The target is a bacterial DUF3006 domain-containing protein, and the sequence used here may be a single domain of it. The site lies mostly on strands, where hydrophobic side chains sit among arginines and an aspartate, with two glutamates contributed by a helix. The binder is a 116-residue nanobody. Every structure and outcome below is computed, and none has been measured.

Target sequence: MAESIEEGSLVFVADGEDGVGAVRRLLPEENAVIVYIENSGDFLIPASGVRAVHAGKVMLDLDHLSRPVLEAIGRARKSEYPH

Starting nanobody: QLQLVESGGGLVQAGGSLRLSCTASGSMYIAGWFRQGPGKEREFVAVITGDDGTTLYVDSVKGRFTISRDNAKNTLYLQMNSLKSEDTAVYYCAAFTILESPERYWGKGTRVTVSS

Here is the predicted structure of the unmutated complex.
Amino acid sequence: MAESIEEGSLVFVADGEDGVGAVRRLLPEENAVIVYIENSGDFLIPASGVRAVHAGKVMLDLDHLSRPVLEAIGRARKSEYPH
Amino acid sequence: QLQLVESGGGLVQAGGSLRLSCTASGSMYIAGWFRQGPGKEREFVAVITGDDGTTLYVDSVKGRFTISRDNAKNTLYLQMNSLKSEDTAVYYCAAFTILESPERYWGKGTRVTVSS
């Protein structure tokens, strides 16, 4: 993981949307981070699942995330964007 | 002061399988396997979280290795299938006791040798 990712960094999936969670722990040897996703808990996110780190925020790459992580992200997004 | 003891290593022919076990003296939260091949730096192999069992593997072992654990027994497993000569290494169990733990605990390792 890049040195610019810090514990507590807010985690997003799209610009202009509310965040879906926050970085809980860095695992540089695993090339991964632990991300808390709202209402779902802690998940391992590989470096390939991080699209960008921008202004202290972490943007996820949905194309490189596992199904359980995608499902957790979906739950977090639905609770923030009622239809 | 978590103690980790690996077992299950040995000599196996290419294409074969081994199952490694790691028994811990207490709870493991973020637990995984690392390996160090001859003349190489120790590298990550697989990790599993304590909350929902999310796993991550190094690309070279995906589809061949499976990490799992039995929290009631404080035991971590690595099922290694379709072994290749490049999998030859000392395999180490490593874990954090809780998410906020400042450092990772390590076992002494178990040797796996894959012959062609």

Residues are numbered sequentially along each chain, not by an antibody scheme. Substitutions are always in the nanobody, and each variant is built on the best design so far, called the parent.

## Variant 1: D51H/L99Q

The binder's Asp51 sits near a like charge, target Asp42, while its Leu99 rests against target Arg24 and Arg25 and makes a backbone hydrogen bond to the latter. Under D51H/L99Q, predicted affinity hardly moves, so the starting design stays the parent.

His51 hydrogen-bonds to the backbone of target Ser40 and touches Phe43, but Gln99 finds no lasting contact. A gain at one position may be cancelling a loss at the other.

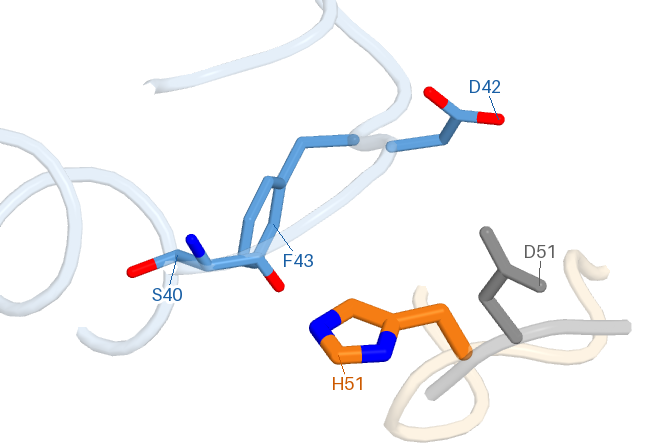
D51H near target Ser40, Asp42 and Phe43, with the old side chain in gray, the new one in orange and target residues in blue. Here and below, any dashes link polar atoms that lie close in one sampled model; the description keeps to bonds found in a majority of the models.

## Variant 2: D52N

The binder's Asp52 lies against target Phe43. D52N leaves the modelled hold on the target tighter than the parent's, and this variant becomes the new parent.

Asn52 keeps that contact and adds a hydrogen bond to the backbone of target Asp42. Nearby, binder Thr54 now meets target Phe43 and bonds to the backbone of Leu44. An amide probably suits this spot because it can donate a hydrogen bond and brings no negative charge toward the target's aspartate.

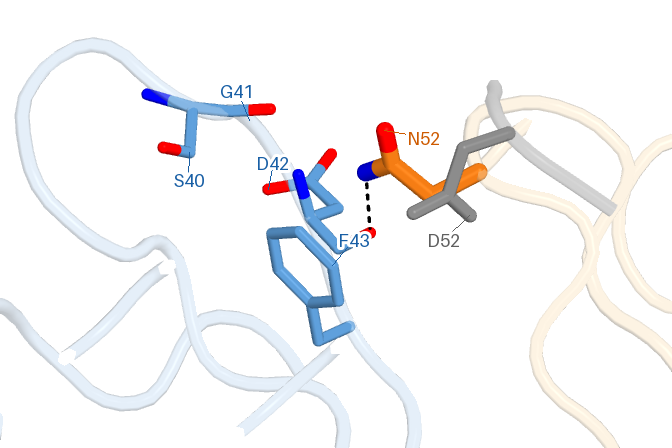
D52N beside target Ser40, Gly41, Asp42 and Phe43.

## Variant 3: P102W

The binder's Pro102 only grazes target Arg25. Against the parent, the P102W variant loses heavily on predicted affinity.

Trp102 reaches target Arg24 and Arg25, but binder Ile30, Val47 and Asp51 each give up a contact. The large ring may displace the binder, or the loop may need the stiffness of proline.

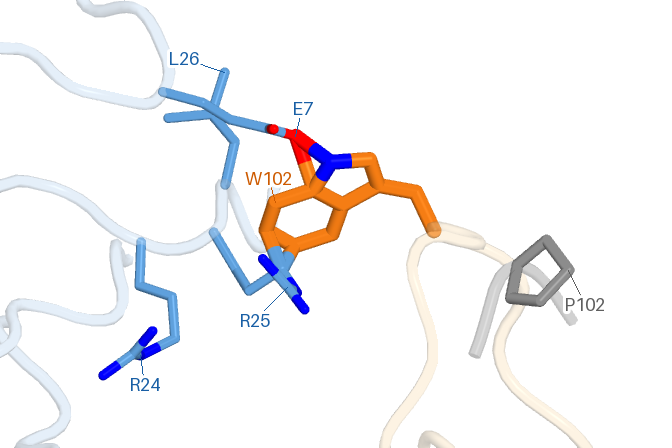
P102W with target Glu7, Arg24, Arg25 and Leu26.

## Variant 4: T49S

The binder's Thr49 leans on target Leu44. The computed effect of T49S on binding is essentially null, and the parent is kept.

Ser49 still touches the same leucine, which suggests that threonine's methyl group is dispensable. Binder Tyr29 and Asp51 lose their hydrogen bonds to target Asp42 at no evident net cost.

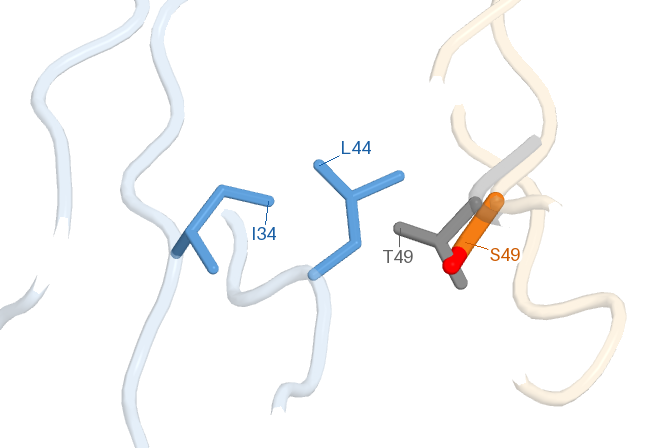
T49S next to target Ile34 and Leu44.

## Variant 5: T49I/R104H

In the parent, Thr49 contacts target Leu44 and Arg104 forms a salt bridge with target Glu30. Where T49I/R104H is made, expected affinity drops steeply.

The binder can no longer be placed reliably on the target, so there are no new contacts to read. Histidine, shorter and mostly uncharged, is probably a poor partner for glutamate, but the bulkier isoleucine could also contribute.

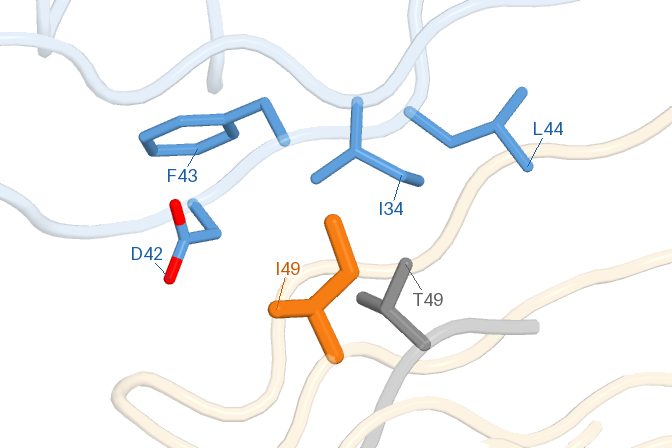
T49I with target Ile34, Asp42, Phe43 and Leu44.

## Variant 6: N52Q

The binder's Asn52 bonds to the backbone of target Asp42 and touches Phe43. Under N52Q, predicted affinity stays about level, and asparagine is retained.

Gln52 keeps the ring contact and bonds to the backbone of target Ser40 instead. Either amide apparently serves, consistent with neutral hydrogen bonding mattering more here than exact length.

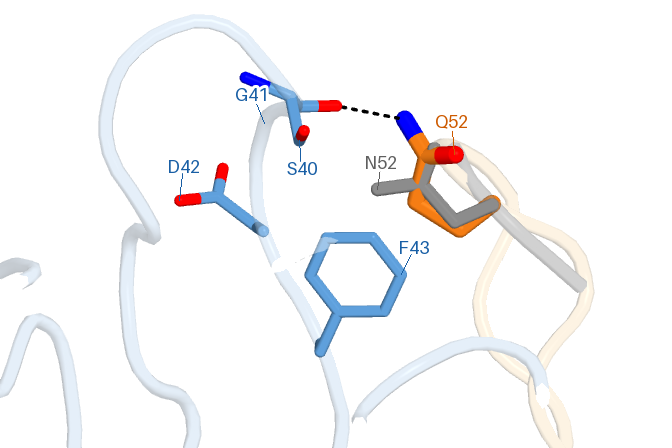
N52Q alongside target Ser40, Gly41, Asp42 and Phe43.

## Variant 7: F96K

The ring of binder Phe96 lies against target Arg25. F96K leaves the modelled grip looser than the parent's.

Lys96 has no stable partner, and an extra salt bridge from binder Arg104 to target Glu29 does not make up the difference. An aromatic face can pack well against arginine, whereas a positive lysine is likely to be repelled.

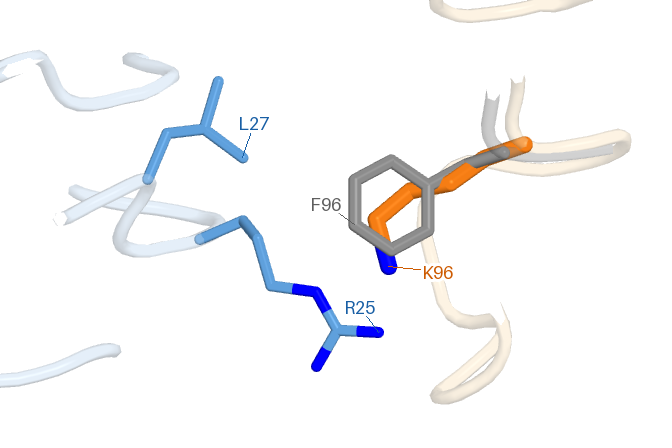
F96K near target Arg25 and Leu27.

## Variant 8: F96Y

This substitution adds a hydroxyl to the same binder ring beside target Arg25. Against the parent, the F96Y variant ties on predicted affinity and is not carried forward.

Tyr96 preserves the arginine contact, and binder Arg104 again picks up target Glu29. The ring seems to be the useful feature, with the hydroxyl simply tolerated.

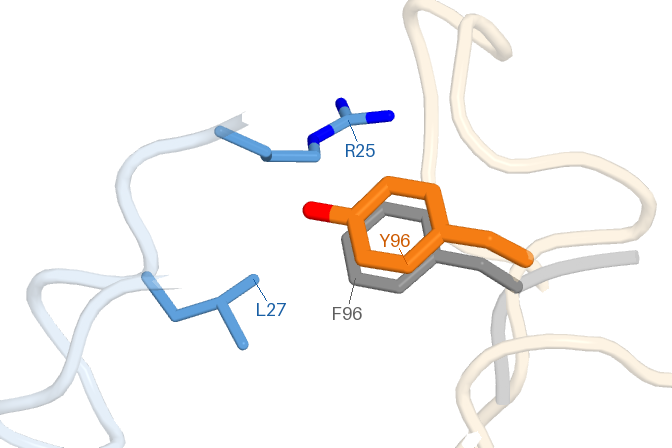
F96Y near target Arg25 and Leu27.

## Variant 9: L99W/R104K

The parent's Leu99 nestles among target Arg24, Arg25 and Ile34, and its Arg104 pairs with target Glu30. The computed effect of L99W/R104K on binding is unfavorable.

Trp99 keeps the backbone hydrogen bond to target Arg25 but packs only against Arg24. Lys104 bridges to both target Glu29 and Glu30. Since the charge pairing survives, a poorer fit of tryptophan is plausible, though the two substitutions cannot be separated.

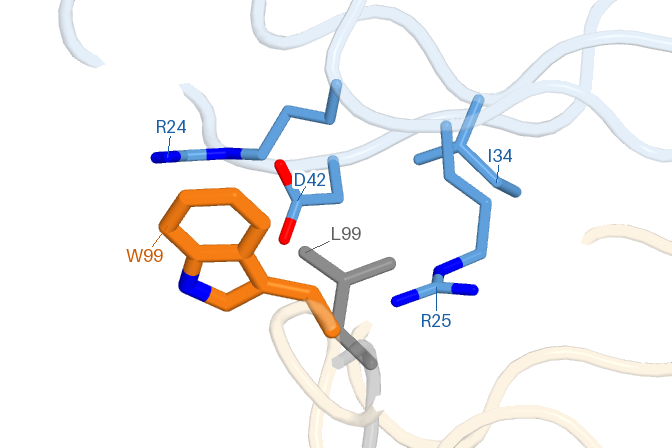
L99W with target Arg24, Arg25, Ile34 and Asp42.

## Variant 10: V47L/D51N

Binder Val47 touches target Glu30 and Leu44, while binder Asp51 bonds to the backbone of target Asp42 despite their like charges. Where V47L/D51N is made, predicted affinity slips.

Both new residues keep those contacts, and the charge conflict is gone. However, binder Thr54 loses target Phe43 and its hydrogen bond to the Leu44 backbone. Either substitution may shift the neighboring contacts enough to outweigh any relief from repulsion.

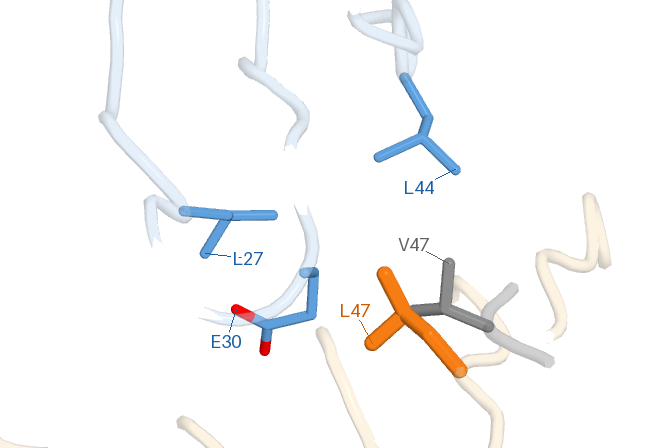
V47L among target Leu27, Glu30 and Leu44.

## Variant 11: Y29P/R104N

The binder's Tyr29 hydrogen-bonds to target Asp42, and its Arg104 bridges to target Glu30. Under Y29P/R104N, expected affinity moves sharply downward.

No dependable bound arrangement emerges. Proline lacks tyrosine's hydroxyl and constrains the backbone, and asparagine cannot form a salt bridge, so the pair probably removes two polar anchors at once.

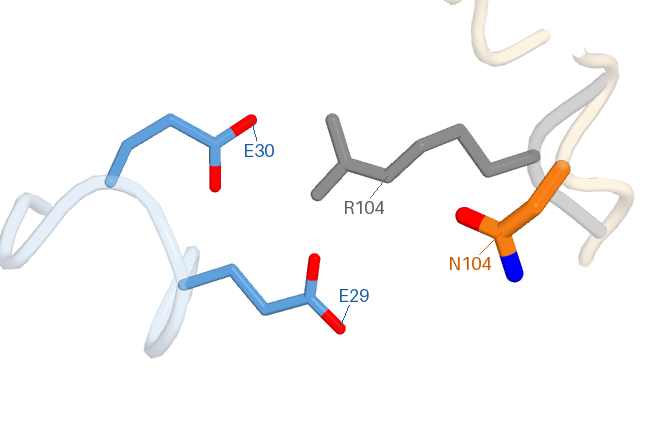
R104N near target Glu29 and Glu30, with the variant laid onto the parent's pose.

## Variant 12: T54F

The binder's Thr54 touches target Phe43 and hydrogen-bonds to the backbone of Leu44. T54F leaves the predicted hold weaker than the parent's.

Phe54 spreads across target Phe43, Pro68 and Val69, but it has no hydroxyl for the hydrogen bond, and binder Asn52 loses its own contact with that phenylalanine. The added hydrophobic surface appears to be worth less than the interactions it replaces.

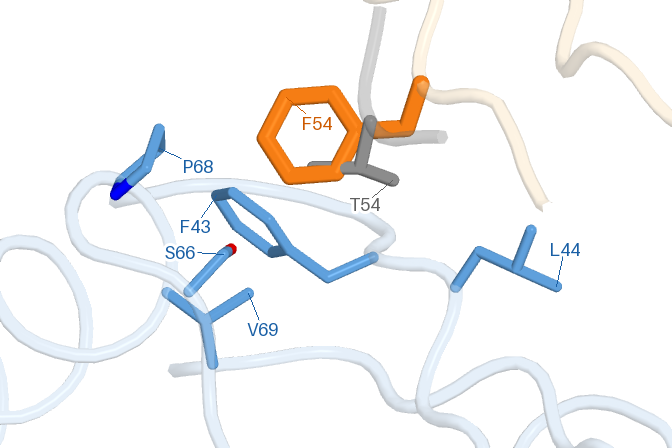
T54F with target Phe43, Leu44, Pro68 and Val69.

## Variant 13: T54S/F96Y

Here binder Thr54, at target Phe43 and Leu44, changes together with binder Phe96, at target Arg25. Against the parent, the T54S/F96Y variant wins on predicted affinity by a wide margin, and both substitutions join D52N in the new parent.

Ser54 keeps the bond to the target backbone and packs against both Phe43 and Leu44. Tyr96 stays on target Arg25, and binder Arg104 adds a bridge to target Glu29. Because F96Y alone ties on the same parent, serine seems to make the difference, perhaps by fitting more closely without the methyl group. Whether it needs the tyrosine is untested.

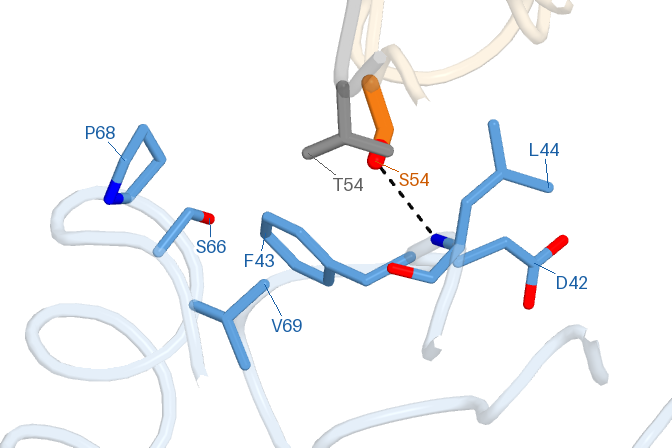
T54S with target Asp42, Phe43, Leu44 and Pro68.

## Variant 14: T49G/L56Y

Binder Thr49 and Leu56 both press against target Leu44, and the latter also meets target Pro46. The computed effect of T49G/L56Y on binding is strongly unfavorable.

Gly49 scarcely reaches the target leucine, and Tyr56 retains only the proline. Binder Asn52 also loses its bond to the backbone of target Asp42. Uncovering target Leu44 at two points is a likely cause, though each substitution's share is unknown.

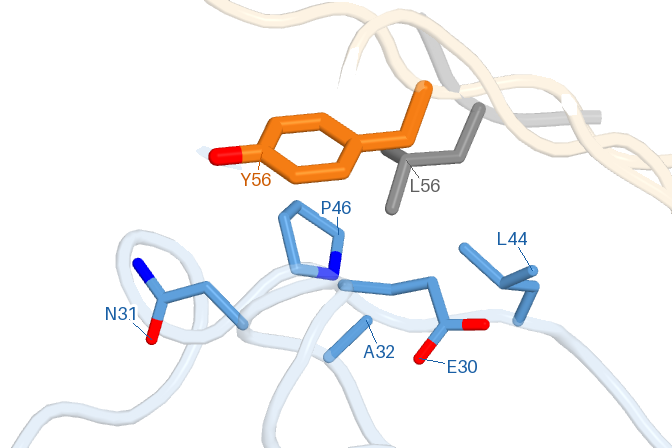
L56Y near target Glu30, Ala32, Leu44 and Pro46.

## Variant 15: I30L/L99K

Binder Ile30 and Leu99 share target Ile34, and Leu99 also engages target Arg24 and Arg25. Where I30L/L99K is made, modelled affinity falls.

Leu30 keeps target Ile34 and adds Leu27, but Lys99 makes no persistent contact, and a salt bridge from binder Glu100 to target Arg24 disappears. A positive charge facing two arginines is a reasonable suspect, although it is not tested alone.

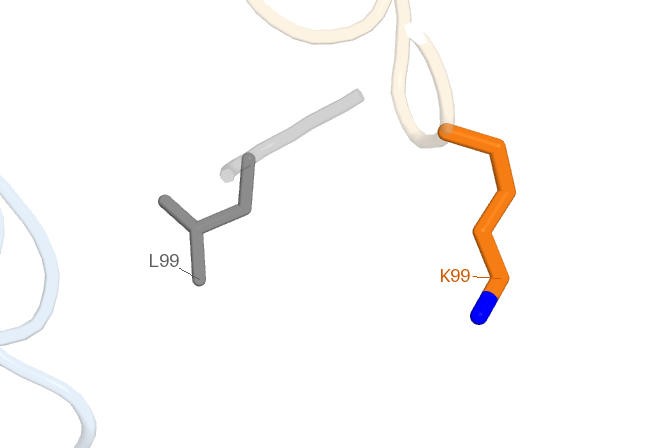
L99K with the parent laid onto the new pose, and no target residue close enough to draw.

## Variant 16: S54G

The binder's Ser54 fits against target Phe43 and Leu44 and bonds to the latter's backbone. Under S54G, predicted affinity moves downward.

Gly54 loses the hydrogen bond and only brushes the leucine. Smallness alone is evidently not enough: glycine and phenylalanine both lack a hydroxyl, and both fall behind their parents.

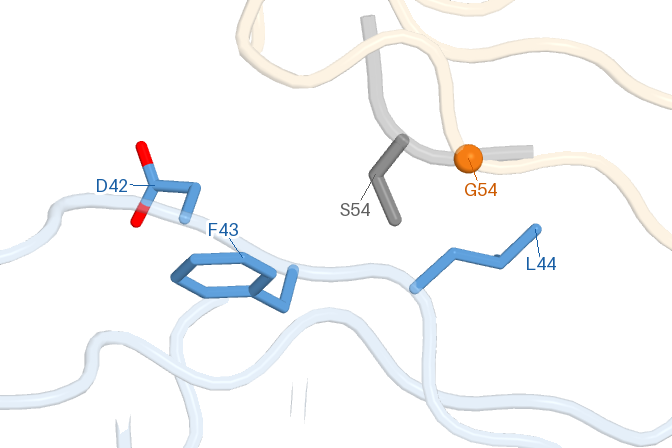
S54G beside target Asp42, Phe43 and Leu44.

## Variant 17: T49Y/T55Y

Binder Thr49 sits on target Leu44, which binder Thr55 only skims. T49Y/T55Y leaves the expected hold far looser than the parent's.

Tyr49 contacts target Ile34, Asp42 and Leu44 and hydrogen-bonds to the aspartate, while Tyr55 stays peripheral. Binder Tyr29 loses its own bond to that aspartate, and binder Glu100 loses target Arg24. The ring at 49 may crowd its neighbors, but a cost from Tyr55 cannot be excluded.

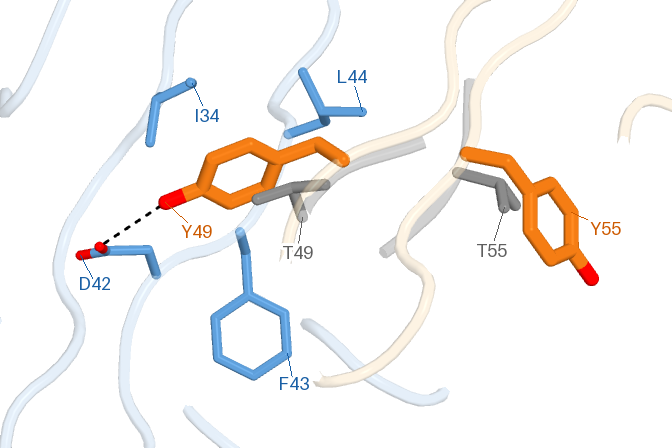
T49Y/T55Y with target Ile34, Asp42, Phe43 and Leu44.

## Variant 18: G53D/S101A

Binder Gly53 has no regular contact with the target, and binder Ser101 bonds through its backbone to target Arg25. Against the parent, the G53D/S101A variant wins on predicted affinity, and both substitutions are kept.

Asp53 also stays clear of the target, and Ala101 makes the same backbone bond. Elsewhere, binder Thr49 gains target Ile34, while Ser54 and Glu100 each lose a contact. These changes do not explain the gain or show which substitution provides it.

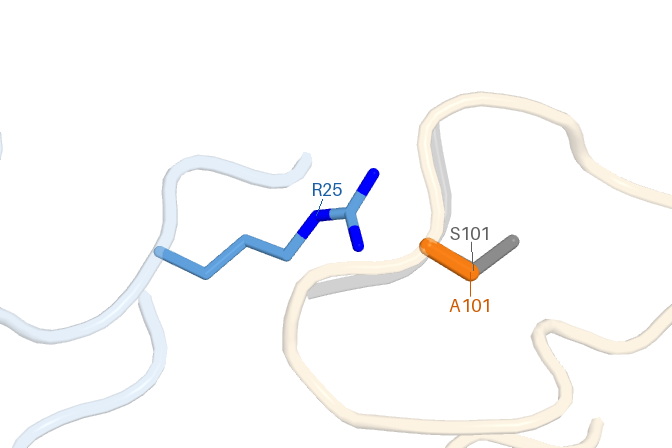
S101A next to target Arg25.

## What this target wants from a binder

The best design overall carries D52N/G53D/T54S/F96Y/S101A. It ranks far above the start in predicted binding, and its interface is modelled with confidence.

Final nanobody: QLQLVESGGGLVQAGGSLRLSCTASGSMYIAGWFRQGPGKEREFVAVITGDNDSTLYVDSVKGRFTISRDNAKNTLYLQMNSLKSEDTAVYYCAAYTILEAPERYWGKGTRVTVSS

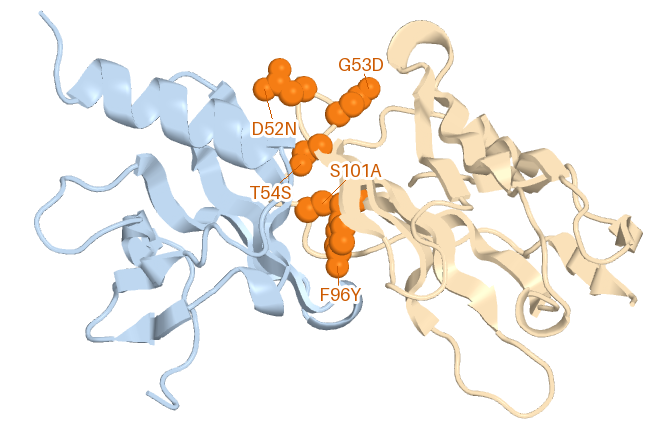
The final complex, with the target in pale blue, the binder in pale orange and side chains that differ from the start as orange spheres.

Along the target's stretch from Ser40 to Leu44, the predictions favor neutral side chains that hydrogen-bond to backbone. That means an amide at binder position 52 and a small hydroxyl at 54, where serine, tested alongside Tyr96, does best. They also favor covering target Leu44 with modestly sized residues: binder Val47, Leu56, and threonine or serine at 49.

Opposite target Arg24 and Arg25, the preferred designs offer uncharged packing from an aromatic ring at binder position 96 and leucine at 99, plus backbone hydrogen bonds from 99 and 101. They keep binder Arg104 facing target Glu29 and Glu30, and binder Tyr29 facing target Asp42. The evidence for positions 29, 47, 56, 99 and 104 comes only from paired substitutions, as does that for Asp53 and Ala101.

The predictions argue against lysine facing the target's arginines, tryptophan in place of binder Pro102, and either glycine or a bulky ring at binder position 54 and probably at 49. On this surface they favor preserving close packing and hydrogen bonds over reaching for more contacts with a larger side chain.